The target is a protein of the nuclear transport factor 2 family from Actinomycetota, possibly one domain of a longer chain. Its binding site combines a glycine-rich stretch of strand and loop, a helical surface rich in alanine, and a few charged side chains. The binder was a helical miniprotein of 94 residues.

Target sequence: MTVESTALQDQLDIMRLHHRYAWCLDHRDWSGLAGCFVDDAVVDYGTLGGDLVGAATVADFCRSVLEGLDASQHLIGNTMADVDGDEATATCYFQAQHVFVSDNGANTYLVAGTYTDQLRRVSDGWRIVRRTLTPMWRDGNAGVFAEAAARLAART

Starting binder: MERILEAVRVIIDKGGILVAAFMLHFLLEYLFEKDDEEGRELAKEIKEIVEEKGGIEKLRRQRELYENDEAAKNGSSYQVIVDVLDKLDEIEEQ

Computed backbone of the complex, before any changes:
């Protein structure tokens, strides 16, 4: 309705994009995850996932790493965004817990860091054009990823 | 211990080289940080499996591909491959 209303909506929409990304990962909604990005997005997950080109590539990689886990939970917070017309930059913190249940109970691996995003307004909202993950700390048993990937591979 | 080794076998056999590299990166980094006898023994067994499955050659081939691509050789995927290969080499050092 007004310029001020559009500006507030942009901030809300960017925060919801961050939350939708995390929701898609943890609920294994891979098409929804790819929909958070423009088709030719560039995502640099650092040493946690490498540099990936293309929304479909990002979704396929995340599926390979996460789908075999018993649970994952990505919490996004501290979103700050600067909107300039149809472009924006944003930063946020994340903490991502990963769980694989073994014979001796649950093993977990927590990853904590930041996302730095370049965003573009498209016809129905905002999309990630470029994302860089900067890890800050981690804790736990990274073996959960190997076990999860092996479980997934064994299903085929 | 046995579960991890079987997971490594399956990933190398059925996974793509990038997924395998990231799983090895996480696992070896964890074991190197623990820096205990059990972790060193597991790391040696992981290396033996990687060698048996031709994983070293696959990782080296991927490293070469990145080194021949101006953009890729400065990327984090390349750095992960380099780090994994370096750690695998270290496992046999005194």
């Amino acid at each position: 309705m007004t310029v001020e209303s559009t500006a507030l909506q942009d901030q809300l929409d960017i925060m919801r994009l961050h939350h939708r990304y995390a929701w898609c990962l943890d609920h294994r909604d891979w098409s929804g995850l790819a929909g958070c990005f423009v088709d030719d997005a560039v995502v640099d997950y650092g040493t946690l996932g490498g540099d990936l080109v293309g929304a479909a590539t990002v979704a396929d990689f995340c599926r390979s790493v996460l789908e075999g886990l018993d649970a994952s939970q990505h919490l996004i917070g501290n979103t700050m965004a600067d909107v300039d017309g149809d472009e924006a930059t944003a930063t946020c913190y994340f903490q991502a817990q990963h769980v694989f249940v073994s014979d001796n109970g649950a093993n977990t691996y927590l990853v904590a860091g930041t996302y730095t995003d370049q965003l573009r307004r498209v016809s129905d909202g905002w999309r990630i054009v470029r994302r860089t993950l900067t890890p800050m700390w981690r804790d736990g048993n990274a073996g959960v990823f190997a076990e999860a990937a092996a479980r997934l591979a064994a299903r085929t | 211990m046995e579960r991890i080794l079987e997971a490594v076998r399956v990933i190398i056999d059925k996974g793509g080289i990038l997924v395998a590299a990231f799983m090895l990166h996480f696992l070896l980094e964890y074991l190197f940080e623990k820096d205990d006898e059990e972790g060193r023994e597991l790391a040696k067994e992981i290396k033996e499996i990687v060698e048996e499955k031709g994983g070293i050659e696959k990782l080296r081939r991927q490293r070469e591909l990145y080194e021949n691509d101006e953009a890729a050789k400065n990327g984090s995927s390349y750095q992960v491959i380099v780090d994994v290969l370096d750690k695998l080499d270290e496992i046999e050092e005194q």

Every structure here, like every gain, loss or unchanged outcome, came from computation rather than measurement.

The first step combined K14→H + M23→L + L27→D in the binder, and predicted binding was weaker. H14 only grazed the target's A153, where lysine had rested. L23 kept methionine's contacts with the target's F145 and A146 but lost V65, while D27 brought a charge near a nonpolar surface. Any of these could have contributed, and the starting design stayed.

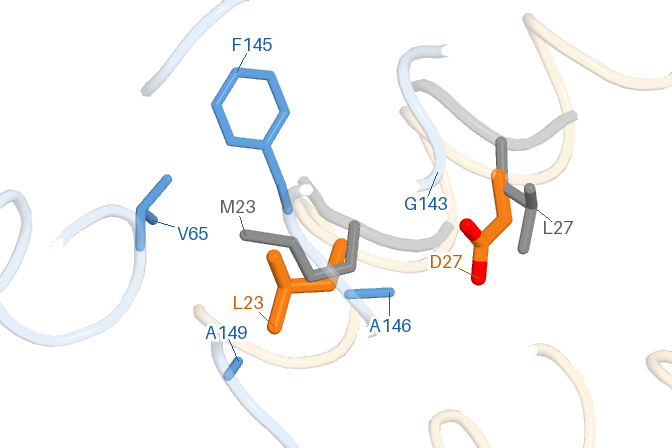
M23→L and L27→D near target V65, F145 and A146, with old side chains in gray, new ones in orange and target residues in blue. These views use one predicted model apiece and draw its polar contacts as dashes; the text counts only contacts that most of the models share.

With G15→Y alone, computed binding went down sharply. This loop glycine had made no steady contact with the target, and the variant could not be placed reliably, leaving no contacts to explain the loss.

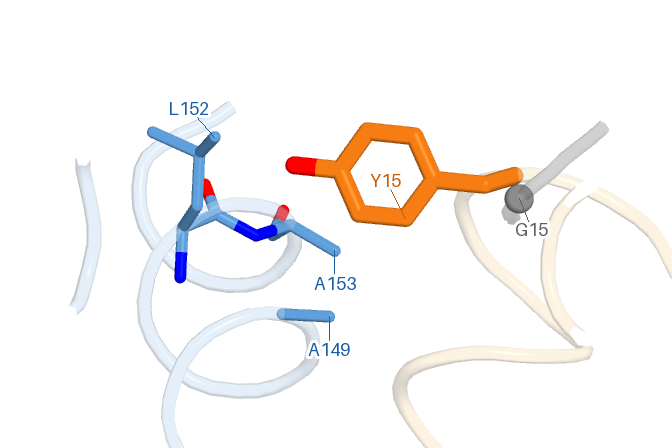
G15→Y laid onto the earlier design's pose, near target A149, L152 and A153.

Next came F26→Q, in the binder's second helix, and the modelled interaction got stronger. Phenylalanine had leaned on the target's L48 and F145, whereas glutamine hydrogen-bonded to the backbone of target T47. The binder's F22 also shifted from target G49 to F145. Loops often leave backbone groups available for bonding, which may explain why an amide did better than a ring. This became the best design so far.

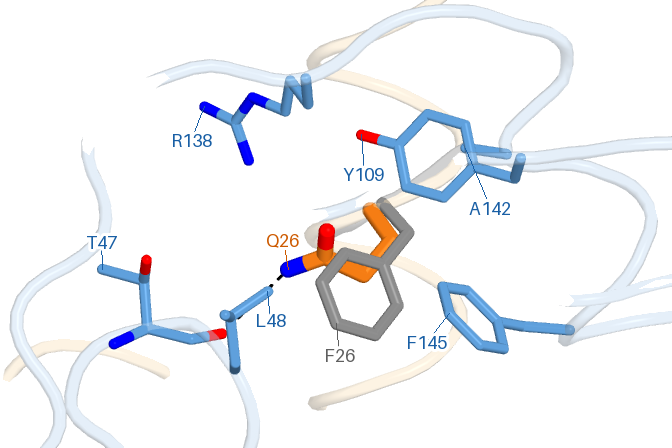
F26→Q among target T47, L48, Y109, R138 and F145.

Y30→F + G75→R + S76→D made predicted binding much weaker. S76, in the binder's fifth helix, had hydrogen-bonded to the target's D44 and D51. Aspartate lost those bonds and put a negative charge beside D44, a plausible source of repulsion. Meanwhile F30 lost tyrosine's contact with target N141, and R75 settled against target D51. All three were dropped.

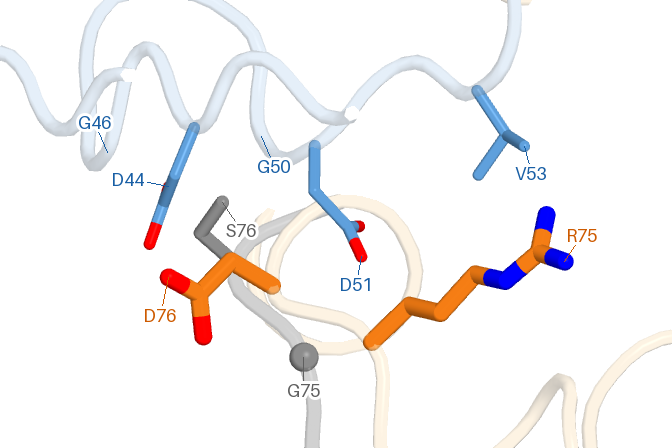
S76→D and G75→R near target D44, G50 and D51.

Computed binding went up with F22→A + Y30→Q + A71→Q. Alanine gave up the ring's packing against the target's L48, F61, V65 and F145, and loop position 71 had no steady contact before or after. Q30, however, added hydrogen bonds to the target backbone at G140 and A142, and the binder's Q26 now reached target L48 and R138. The new bonds may have outweighed the lost packing, though no substitution was tested alone. All three were carried forward.

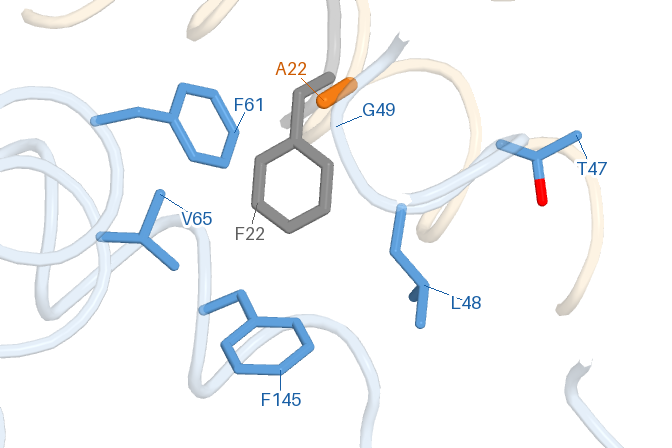
F22→A facing target L48, F61, V65 and F145.

For R3→H + S76→K + S77→N, the modelled interaction got far weaker. In the first helix, H3 lost arginine's salt bridge to the target's E147. K76 formed a salt bridge with target D44, but both it and N77 made fewer hydrogen bonds to target D51 than the serines had. Pairing opposite charges at D44 was not enough to save this combination.

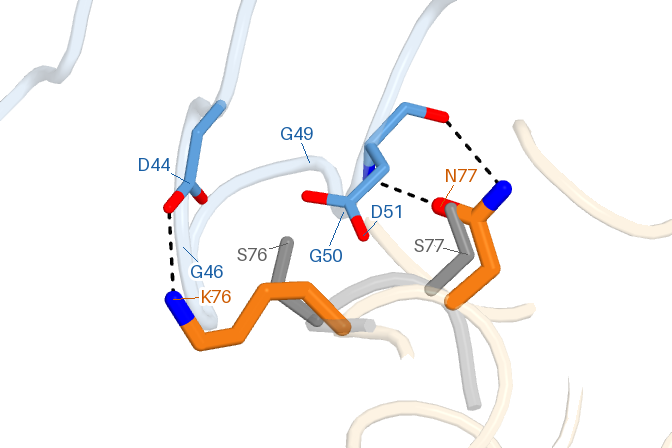
S76→K and S77→N beside target D44, G50 and D51.

The following step, A7→V + Q26→R + S76→G, also left predicted binding much weaker. V7 added contact with the target's A150. But Q26 had by now been bonding to target T47, Y109 and R138, and arginine traded these for a backbone bond to L48 and contact with F145. G76 still bonded to target D44 and D51 through its backbone, without serine's hydroxyl. The lost side-chain bonds were a plausible cost, and the set was discarded.

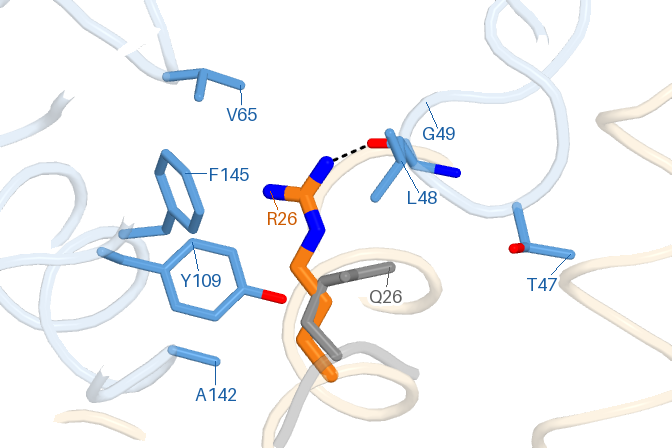
Q26→R near target T47, L48, Y109 and F145.

With L18→Q + A72→F + V80→L, predicted binding was stronger. Leucine 18, in the second helix, had simply rested on the target's G49; glutamine bonded to that backbone and also reached F61. In a binder loop, F72 lay against target D51 and V53 where alanine had made no steady contact, and neighbouring Q71 joined it on V53. L80 extended valine's contact with target T47 to G49. Each added something, so the credit could not be divided. This was now the best design so far.

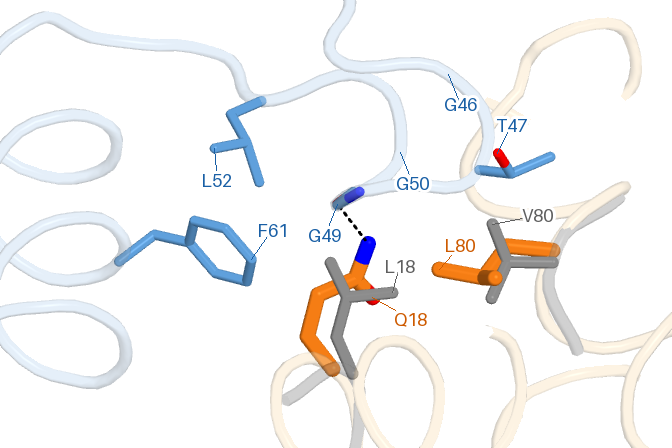
L18→Q and V80→L around target T47, G49 and F61.

G15→Y + H25→Y + S77→A left computed binding about level. Y15 touched the target's S64, A149 and A153 and bonded to the A149 backbone, but the binder's I4 and I11 lost contacts nearby. Y25 rested on target T47 as histidine had, and A77 kept only its own backbone's bond to target D51. Gains and losses may have cancelled, and nothing was adopted.

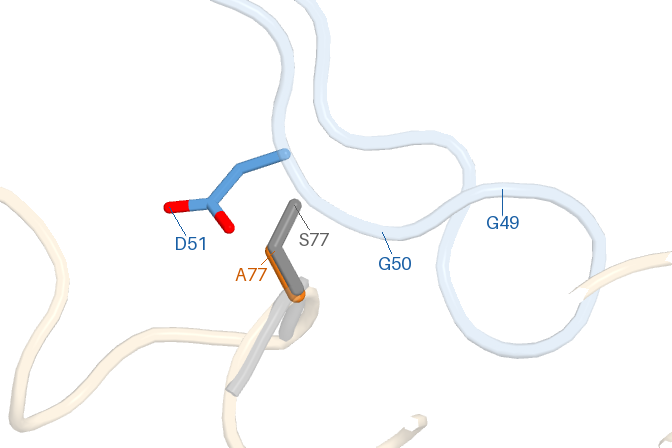
S77→A beside target G49, G50 and D51.

After A22→E + F72→Q + L80→M, computed binding fell steeply. No dependable structure of the complex emerged, so any explanation rested on the old contacts. Glutamate might have put a charge near the target's nonpolar L48 and F61, while the other substitutions replaced side chains that had covered target V53 and T47.

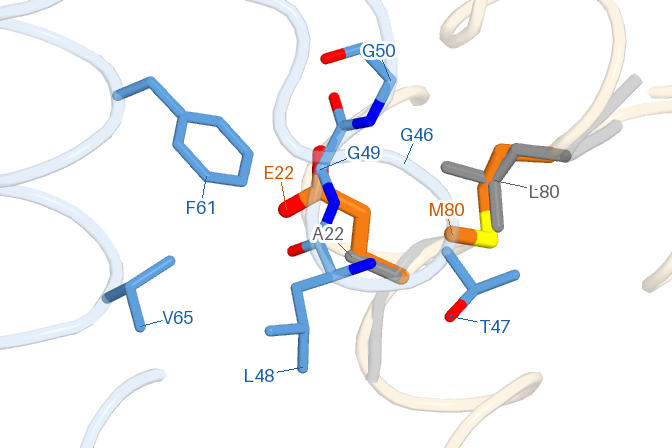
A22→E and L80→M laid onto the earlier design's pose, near target T47, L48, G49 and F61.

The modelled interaction held roughly steady with I4→L + I11→V + S77→A. L4 loosened its contact with the target's G143 and lost E147, while the shorter V11 kept A149 and A150 but not A146. A77 again gave up serine's extra bonds to target D51, suggesting that this hydroxyl was dispensable. The best design so far stood.

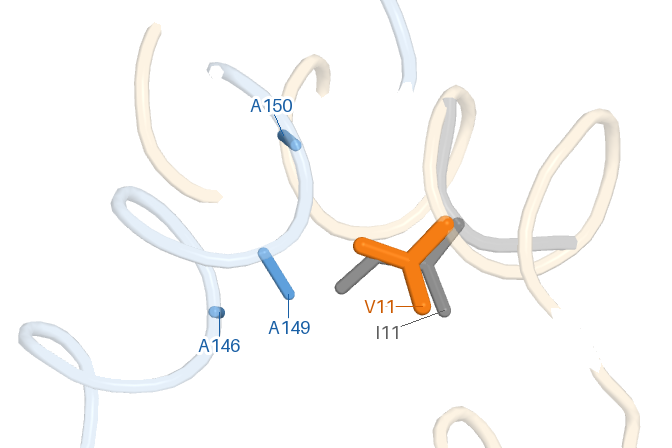
I11→V facing target A146, A149 and A150.

Predicted binding was far weaker for K14→P + Q18→M + L27→M. M27 spread from the target's A146 onto A142 and G143, but P14 lost contact with target A153, and M18 lost both the G49 hydrogen bond and the F61 contact. Methionine cannot replace an amide's bonding, and proline may have distorted the end of the first helix, where I11 also lost contacts.

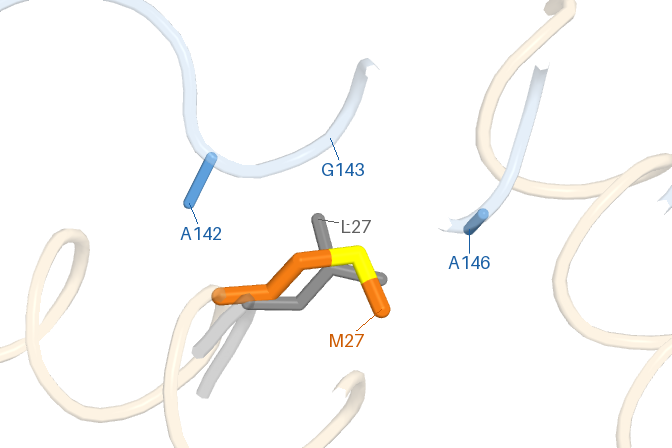
L27→M against target A142, G143 and A146.

V19→R + Q71→L + S76→G sent computed binding down a long way. Arginine moved position 19 from the target's F61 to V65, bringing a charge to a hydrophobic patch. L71 only brushed target V53, and G76 lost the bond to target D44, keeping just its own backbone's bond to D51. Once more, a set that removed serine 76 was rejected.

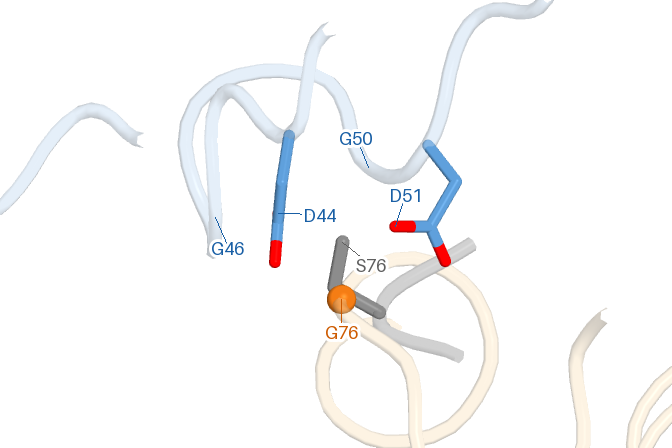
S76→G near target D44, G50 and D51.

On its own, G75→Y made the modelled interaction weaker. Tyrosine pressed on the target's D51, which glycine had hardly touched, but the binder's Q71 and F72 both left target V53, and S76 lost a bond to the D51 backbone. The larger residue seemed to unsettle the loop around it, so glycine stayed.

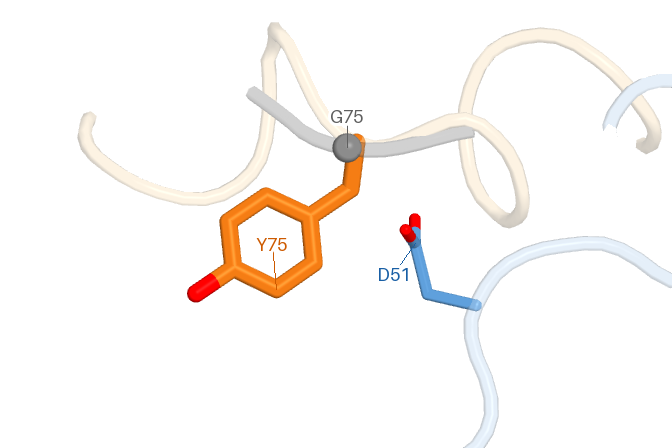
G75→Y beside target D51.

G15→Y was then tried alone again, and predicted binding was essentially unchanged. Tyrosine again met the target's S64, A149 and A153, while the binder's I4 lost target E147 and I11 lost A149 and A150. That looked like an even trade, and it was not kept. The same substitution had been very costly in the starting design, so its effect depended on the surrounding sequence.

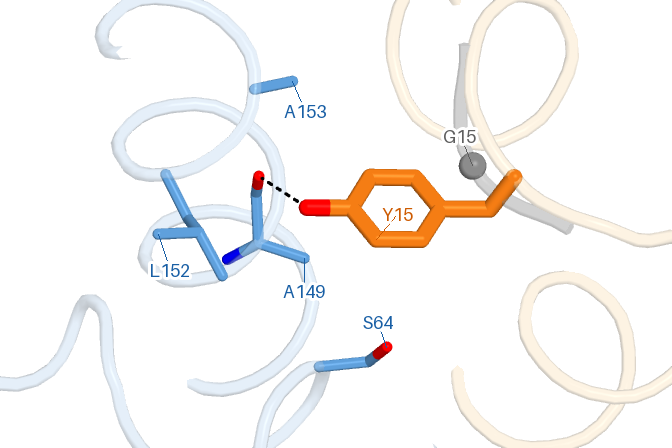
G15→Y among target S64, A149, L152 and A153.

The best design overall therefore carried L18→Q + F22→A + F26→Q + Y30→Q + A71→Q + A72→F + V80→L. Its predicted binding was much stronger than the starting design's, and its interface was modelled with confidence.

Final binder: MERILEAVRVIIDKGGIQVAAAMLHQLLEQLFEKDDEEGRELAKEIKEIVEEKGGIEKLRRQRELYENDEQFKNGSSYQLIVDVLDKLDEIEEQ

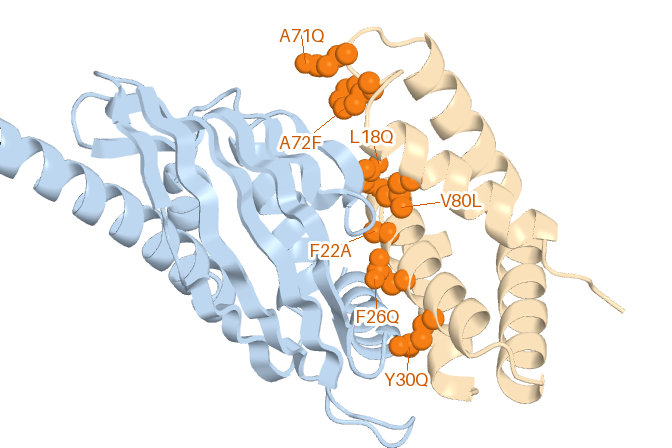
The final complex, with the target in pale blue, the binder in pale orange and side chains that differ from the start as orange spheres.

Against this target, the predictions favor a binder that pairs with exposed backbone. Glutamines at binder positions 18, 26 and 30 bonded to target G49, T47 and G140/A142 respectively, although only Q26 was shown to help on its own. Nonpolar side chains at 4, 7, 10, 11, 19, 23 and 27 covered the target's helical surface, and F72 and L80 lay over target V53 and T47. Position 22 could be as small as alanine. Charge suited places with a partner: binder R3 with target D103 and E147, and binder E29 and E33 with target R138.

The predictions also favor a small hydrogen-bonding serine at binder position 76, beside target D44 and D51. Every variant that replaced it fared far worse, though always with other substitutions present, whereas position 77 tolerated alanine. They argue against bulk at 75 and, less certainly, against proline at 14 and charges at 19, 22, 26 or 27. An added contact was worth little when neighbouring residues lost theirs.